# Mutating a nanobody against an acylphosphatase-like protein

The target was an acylphosphatase-like domain-containing protein from Methylobacteriaceae.

Target sequence: MKPTDDSTVETAEIQIRGRIDAEAFREFVSLYSRRLDLQGECELVDVDALTIVVRGRKALVAMLATACSLGPARSMVHDIRISVRPNDPSSLRQQSRAPDSY

Starting nanobody (numbered sequentially, not by an antibody scheme): QVQLQESGGGLVQPGGSLTLSCAASGYTFDDEVFGWFRQAPGKENEGVAAIEDGDGWTTYADSVKGRFTISRDNAKDTVYLRMNSLKPEDTAIYYCASIGLVSPNTVFYAYWGQGTQVTVSS

Structure prediction before any mutation:
């Protein structure tokens, strides 16, 4: 049986708080996103907060978020939140928490 | 709450096979994803395979496609990773994770097991 070619794709914001080594975290997210065939961008929002905007299938987004809970070396992730939006990229990068943008 | 326990790791020769188990206990969340991850010494963790609840959609890292199979036994609340054609580069601690996304606020949960060592050595 073939793997499904299901292209059910969601845009998600992964909001991470903790002690963040931003450079290491960006590299980690970039590498993981490529390996998972995700389309993701990463922006440091504050000294202790990072937002990852990612587009991909739910399981792949979930895997990325789960990997981020461990994080790369020298980072300590304290909190992770995910907001999933139905194909609406225009709500990106508003706050450290994704506000309702409709 | 939710507890995950991996088992089935061990020492195996190149080309060998192992099947890892991840038994879940406690109440699980709706919209679950189960994933296998691994971490070799001195490297960042790597996603290996995942399976969605519901339609059972699966995905694999390129490095394990065709060799590894993830599956779930709903009656036993257990997820498996069947590993065939093992190579020395598969040596790592393998972790399972239960991942929940709870609507409508899309609250994320992840629970990790304690890991099981797989060593592939001639």
């Amino acid at each position: 049986m073939k793997p499904t070619d299901d292209s059910t794709v969601e845009t998600a914001e992964i909001q991470i708080r903790g002690r963040i080594d931003a450079e290491a975290f960006r590299e980690f997210v970039s590498l993981y996103s490529r390996r998972l065939d995700l389309q993701g961008e990463c922006e440091l929002v504050d000294v202790d907060a990072l937002t990852i905007v990612v587009r991909g299938r739910k399981a792949l987004v979930a895997m990325l978020a789960t990997a981020c809970s461990l994080g790369p070396a020298r980072s300590m992730v304290h909190d992770i939140r995910i907001s999933v939006r139905p194909n609406d990229p225009s709500s990106l990068r508003q706050q450290s928490r994704a506000p309702d943008s409709y | 709450q939710v507890q995950l326990q991996e088992s089935g790791g061990g020492l195996v020769q190149p080309g060998g096979s192992l099947t890892l188990s991840c038994a879940a206990s406690g109440y699980t969340f709706d919209d679950e994803v189960f994933g296998w991850f691994r971490q070799a010494p001195g490297k960042e963790n790597e996603g290996v395979a995942a399976i969605e609840d519901g339609d059972g959609w699966t995905t694999y890292a390129d490095s394990v496609k065709g060799r590894f199979t993830i599956s779930r036994d709903n009656a036993k609340d257990t997820v498996y990773l069947r590993m065939n054609s093992l190579k020395p580069e598969d040596t790592a601690i393998y972790y399972c994770a239960s991942i929940g996304l709870v609507s409508p606020n899309t609250v994320f949960y992840a629970y990790w097991g304690q890991g099981t060592q797989v060593t592939v050595s001639s």

All structures and binding changes below were predicted computationally, not measured.

## Round 1: T106G

T106G, in CDR3, was predicted to be neutral. Threonine had rested against target I82, S83 and V84, whereas glycine made a backbone hydrogen bond with I82, perhaps offsetting the lost packing. The starting nanobody remained the template, meaning the best design so far.

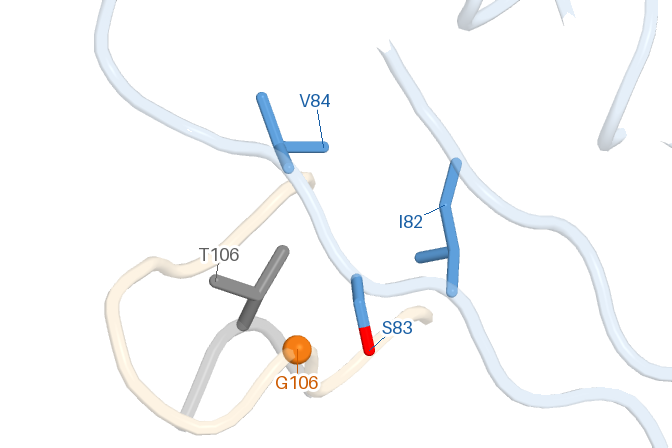
T106G beside target I82, S83 and V84, with the old side chain in gray, the new residue in orange and the target in blue. The close-ups each come from a single predicted structure, whose polar contacts are dashed; the text goes by what most predictions agree on, which may be fewer bonds.

## Round 2: D31Q

The CDR1 mutation D31Q left the modelled interaction about the same and was not kept. Aspartate had only grazed target K58, and glutamine found no lasting partner, so this charge seemed to matter little.

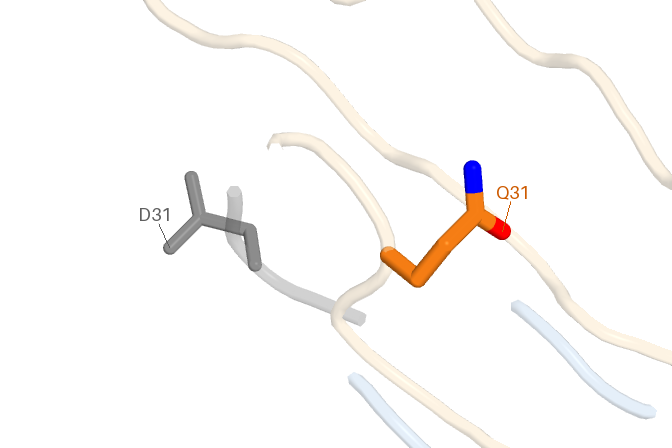
D31Q, with the old binder overlaid on the new pose and no target residue near enough to draw.

## Round 3: V33Y/T106G/V107R

V33Y/T106G/V107R was predicted to boost binding and became the template. In CDR1, Y33 lay against target K58 and A59, where valine had met A59 and A62. In CDR3, R107 formed a salt bridge with target D79, giving an idle position a complementary charge.

The pose shifted, and the backbones of binder G106 and F108 hydrogen-bonded to those of target strand residues I82 and I80. Since T106G alone had been neutral, the gain probably needed at least one of the other mutations.

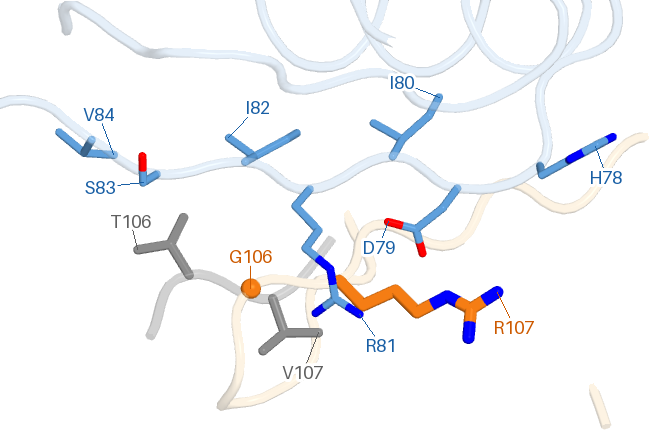
T106G and V107R alongside target residues H78 through V84.

## Round 4: A50F

The calculation disfavored A50F, in CDR2, and it was dropped. Both side chains touched target M63, but with phenylalanine the binder moved, and its Y33, E52 and T59 lost their packing against target K58, A59 and L60, respectively. The ring was probably too bulky for a site that suited a methyl group.

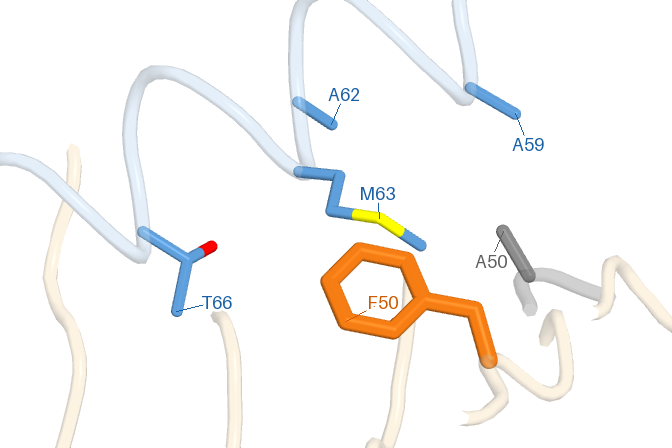
A50F facing target A59, A62, M63 and T66.

## Round 5: I99L/P104V

With I99L/P104V the modelled interaction got stronger, and both CDR3 mutations joined the template. Isoleucine had contacted target A62 and T66; leucine, which branches farther from the backbone, reached M63 and T66. V104 merely brushed target Q94, where proline had no stable contact. Binder D62 also gained a backbone hydrogen bond with target R35. The contacts pointed toward L99, although this round did not separate the pair.

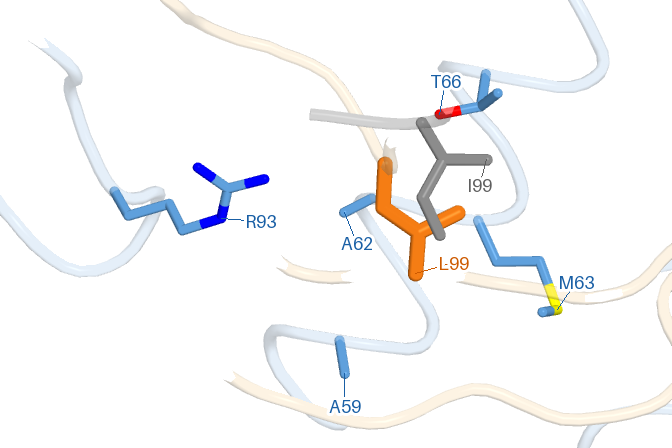
I99L among target A59, A62, M63, T66 and R93.

## Round 6: Y27R/Y111T

Y27R/Y111T made little difference to predicted binding, so the template stood. Y27 in CDR1 had leaned on target R97, and Y111 in CDR3 had skimmed R97 and P99. Neither replacement held a contact, suggesting that these peripheral interactions were dispensable.

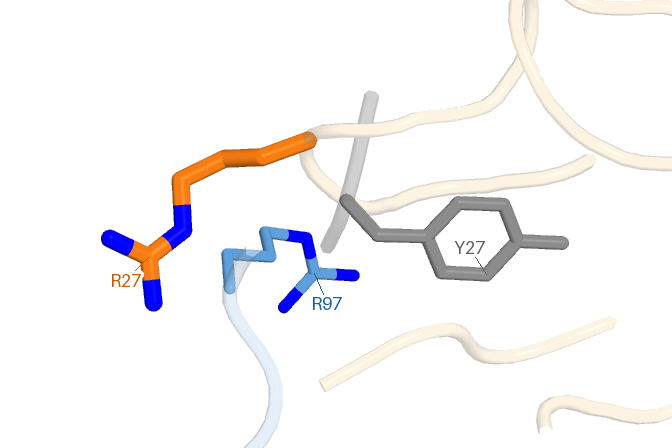
Y27R with target R97.

## Round 7: G106N

G106N came out neutral in the calculation and was not adopted. Asparagine preserved glycine's backbone hydrogen bond with target I82. With threonine, glycine and asparagine all tolerated, side-chain identity appeared unimportant here.

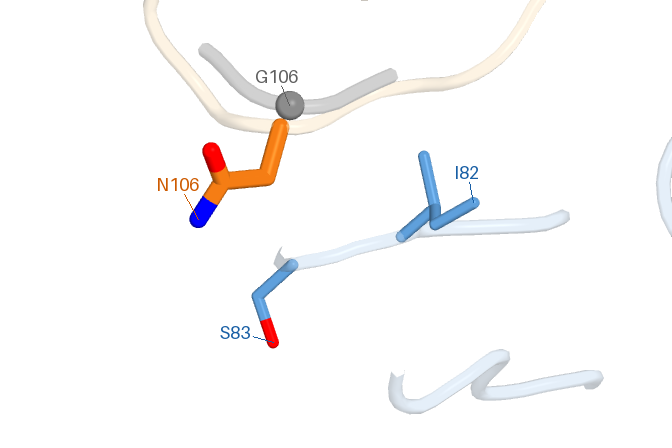
G106N next to target I82 and S83.

## Round 8: F108S

F108S, in CDR3, was predicted to be beneficial and was carried forward. Phenylalanine had covered target A65, T66, I80 and I82, while serine only touched I80 and hydrogen-bonded to its backbone. As the pose adjusted, binder L101 picked up target A65 and I80, and the backbone of binder G100 bonded to target T66. This reseating of the loop may have outweighed the loss of the ring.

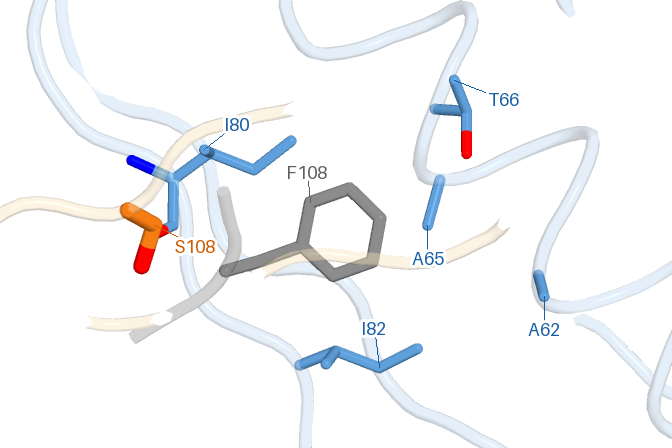
F108S near target A62, A65, T66, I80 and I82.

## Round 9: S108W

Predicted binding hardly changed with S108W, and the template kept serine. Tryptophan gave up the hydrogen bond to target I80 but lay along I80, R81 and I82. Small size alone therefore could not explain serine's advantage over phenylalanine. Possibly both serine and tryptophan, by staying off target A65 and T66, left room for binder G100 and L101.

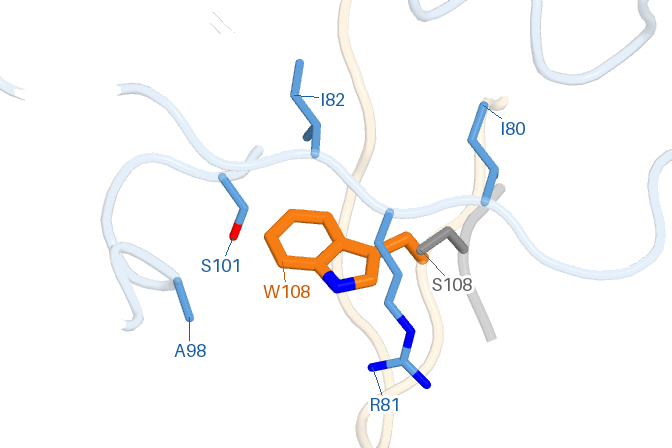
S108W with target I80, R81, I82, A98 and S101.

## Round 10: G35Y/T59Y/G100Q

G35Y/T59Y/G100Q, one mutation in each CDR, was predicted to diminish binding and was set aside. Y35 hydrogen-bonded to the target backbone at A59 and M63, where glycine had scarcely reached M63. Y59 retained threonine's contact with target L60 and added R35, L36 and M63.

However, the pose changed, Q100 lost glycine's bond to target T66, and binder E46 lost its salt bridge with target R35. The new contacts apparently did not compensate, though no single mutation could be blamed.

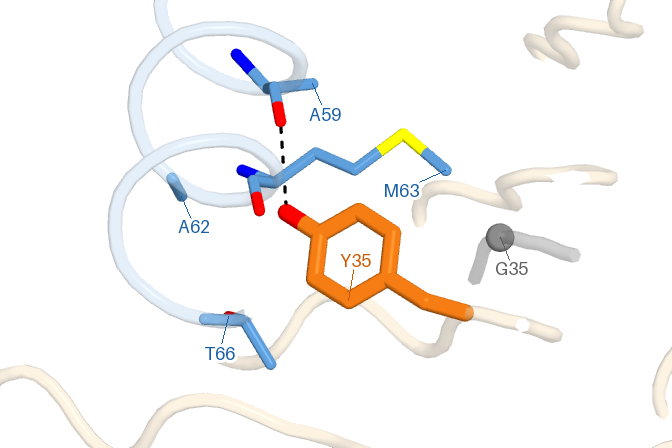
G35Y against target A59, A62, M63 and T66.

## Round 11: G100R/S108A

The modelled interaction got much weaker with G100R/S108A, which was discarded. A108 still bonded to the backbone of target I80 and also touched I82, but R100 lost the bond to target T66. Framework E44 also came away from target F28, P72 and A73. Given the tolerance at position 108, G100R was the likelier cause.

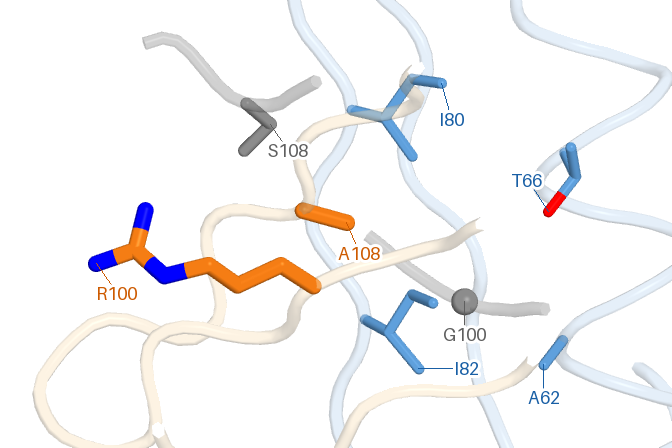
S108A and G100R with target A62, T66, I80 and I82.

## Round 12: W57D/L99T/G100I

W57D/L99T/G100I was strongly disfavored by the calculation, leaving the template unchanged. In CDR2, D57 lost tryptophan's packing against target R57 and formed no salt bridge in return. T99 exchanged leucine's hydrophobic contacts with target A62 and M63 for a hydrogen bond to T66, while I100 lost glycine's bond to that residue. Binder L101 also left target A65 and I80. Any of these losses could have contributed.

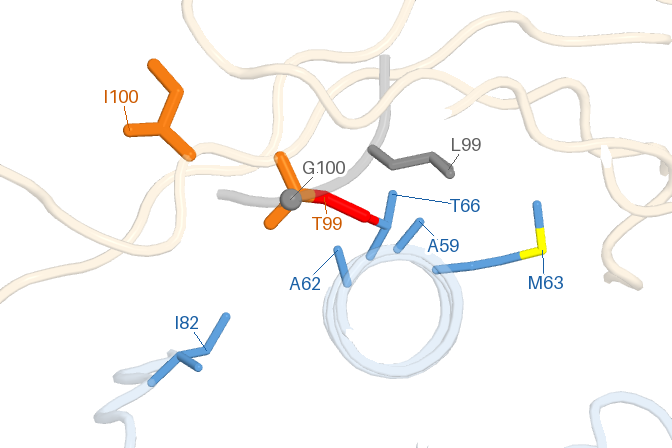
L99T and G100I beside target A59, A62, M63, T66 and I82.

## Round 13: L99I

The reversion L99I was predicted to be highly deleterious, so leucine stayed. Isoleucine held on to target A62 but not M63, the binder shifted, and its G100 no longer bonded to target T66. Because the two side chains are isomers, shape was the likely issue: branching next to the backbone may have unsettled this part of CDR3.

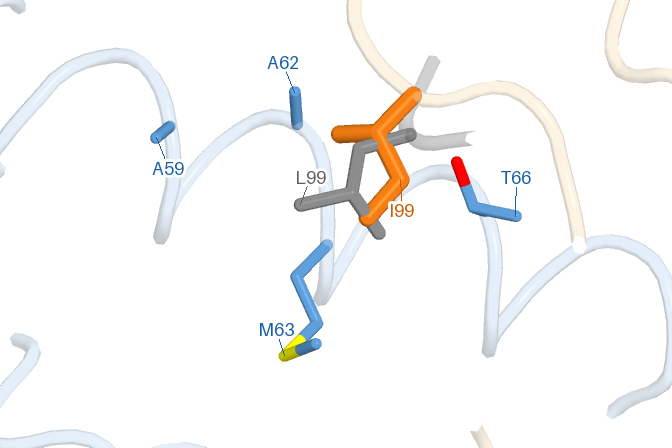
L99I opposite target A59, A62, M63 and T66.

## Round 14: E52D/L99I/G100K

Predicted binding fell sharply with E52D/L99I/G100K, and none of it was kept. The shorter D52 in CDR2 lost glutamate's salt bridge with target R57. In an altered pose, I99 met target A62, A65 and I82 but missed M63, and K100 lacked the bond to target T66. L99I alone had already caused a large drop, so the cost of the other two remained unclear.

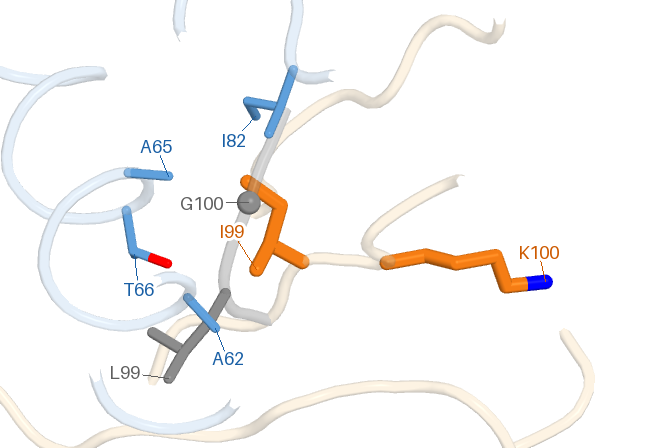
L99I and G100K near target A62, A65, T66 and I82, with the old binder overlaid on the new pose.

## Round 15: L101A

L101A was predicted to diminish binding greatly and was rejected. Leucine had bridged target A65 on the helix and I80 and I82 on the strand; alanine held none of them. The binder moved, and its G100 and S108 lost their hydrogen bonds to target T66 and I80. L101 thus appeared to be a hydrophobic anchor for the surrounding loop.

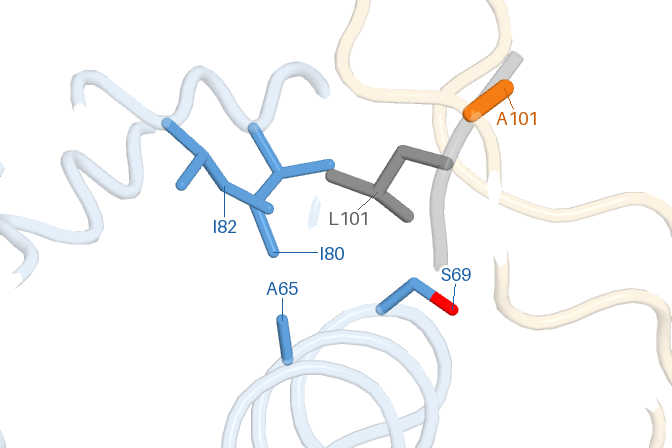
L101A with target A65, S69, I80 and I82.

## Round 16: L99W/A110R

The calculation heavily disfavored the CDR3 pair L99W/A110R, and the template was retained. Tryptophan contacted target A62, A65 and I82 but gave up M63, while R110 lost alanine's contact with target T66. In the shifted pose, framework F37 and N45 lost interactions with target Y32, and binder G100 lost its hydrogen bond. Excess bulk at either site was a plausible cause.

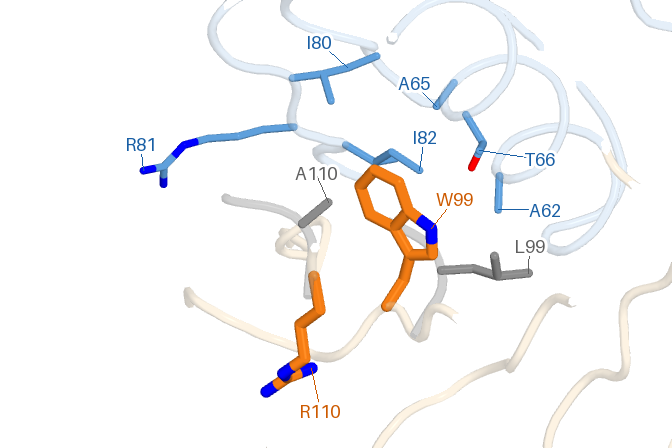
L99W and A110R near target A62, A65, T66 and I80 through I82, with the old binder overlaid on the new pose.

## The final design and what the target wants

The best design came from round 8 and carried V33Y/I99L/P104V/T106G/V107R/F108S. Its predicted binding was far stronger than that of the start, and its interface was modelled with confidence.

Final sequence: QVQLQESGGGLVQPGGSLTLSCAASGYTFDDEYFGWFRQAPGKENEGVAAIEDGDGWTTYADSVKGRFTISRDNAKDTVYLRMNSLKPEDTAIYYCASLGLVSVNGRSYAYWGQGTQVTVSS

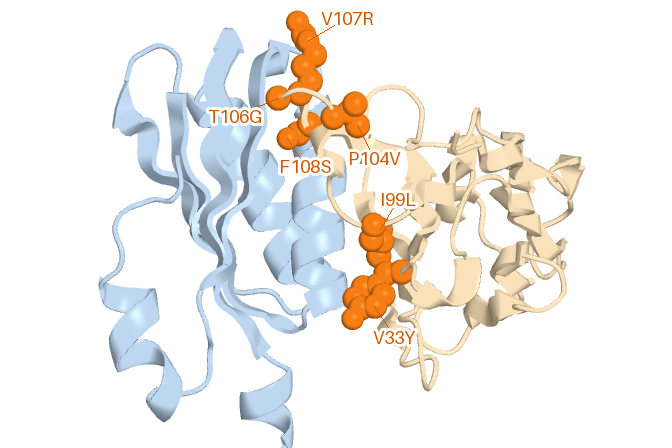
The final complex, with the target in pale blue, the binder in pale orange and side chains that differ from the start as orange spheres.

The predictions favored a CDR3 spanning the target's helix and neighboring strand, with leucine at 99 against target A62 and M63, and leucine at 101 against target A65, I80 and I82. Between them, binder G100 offered its backbone to target T66. Every variant replacing that glycine fared worse, although none changed it alone. Along the strand, binder position 106 was permissive, 108 accepted serine or tryptophan, and R107 arrived in a favorable combination with Y33.

In CDR2, the predictions favored a small A50 against target M63. The best design also kept acidic E52 and aromatic W57 at target R57. Its framework supplied aromatic packing from F37 and W112 around target T66, hydrogen bonds from N45 and G47 to target Y32 and from E44 to target A73, and a salt bridge from E46 to target R35.

The calculations argued against bulk at binder position 50, isoleucine at 99, truncation of L101 and, less certainly, any large side chain at 100. Extra contacts did not help when they came with the loss of the hydrogen bond between binder G100 and target T66.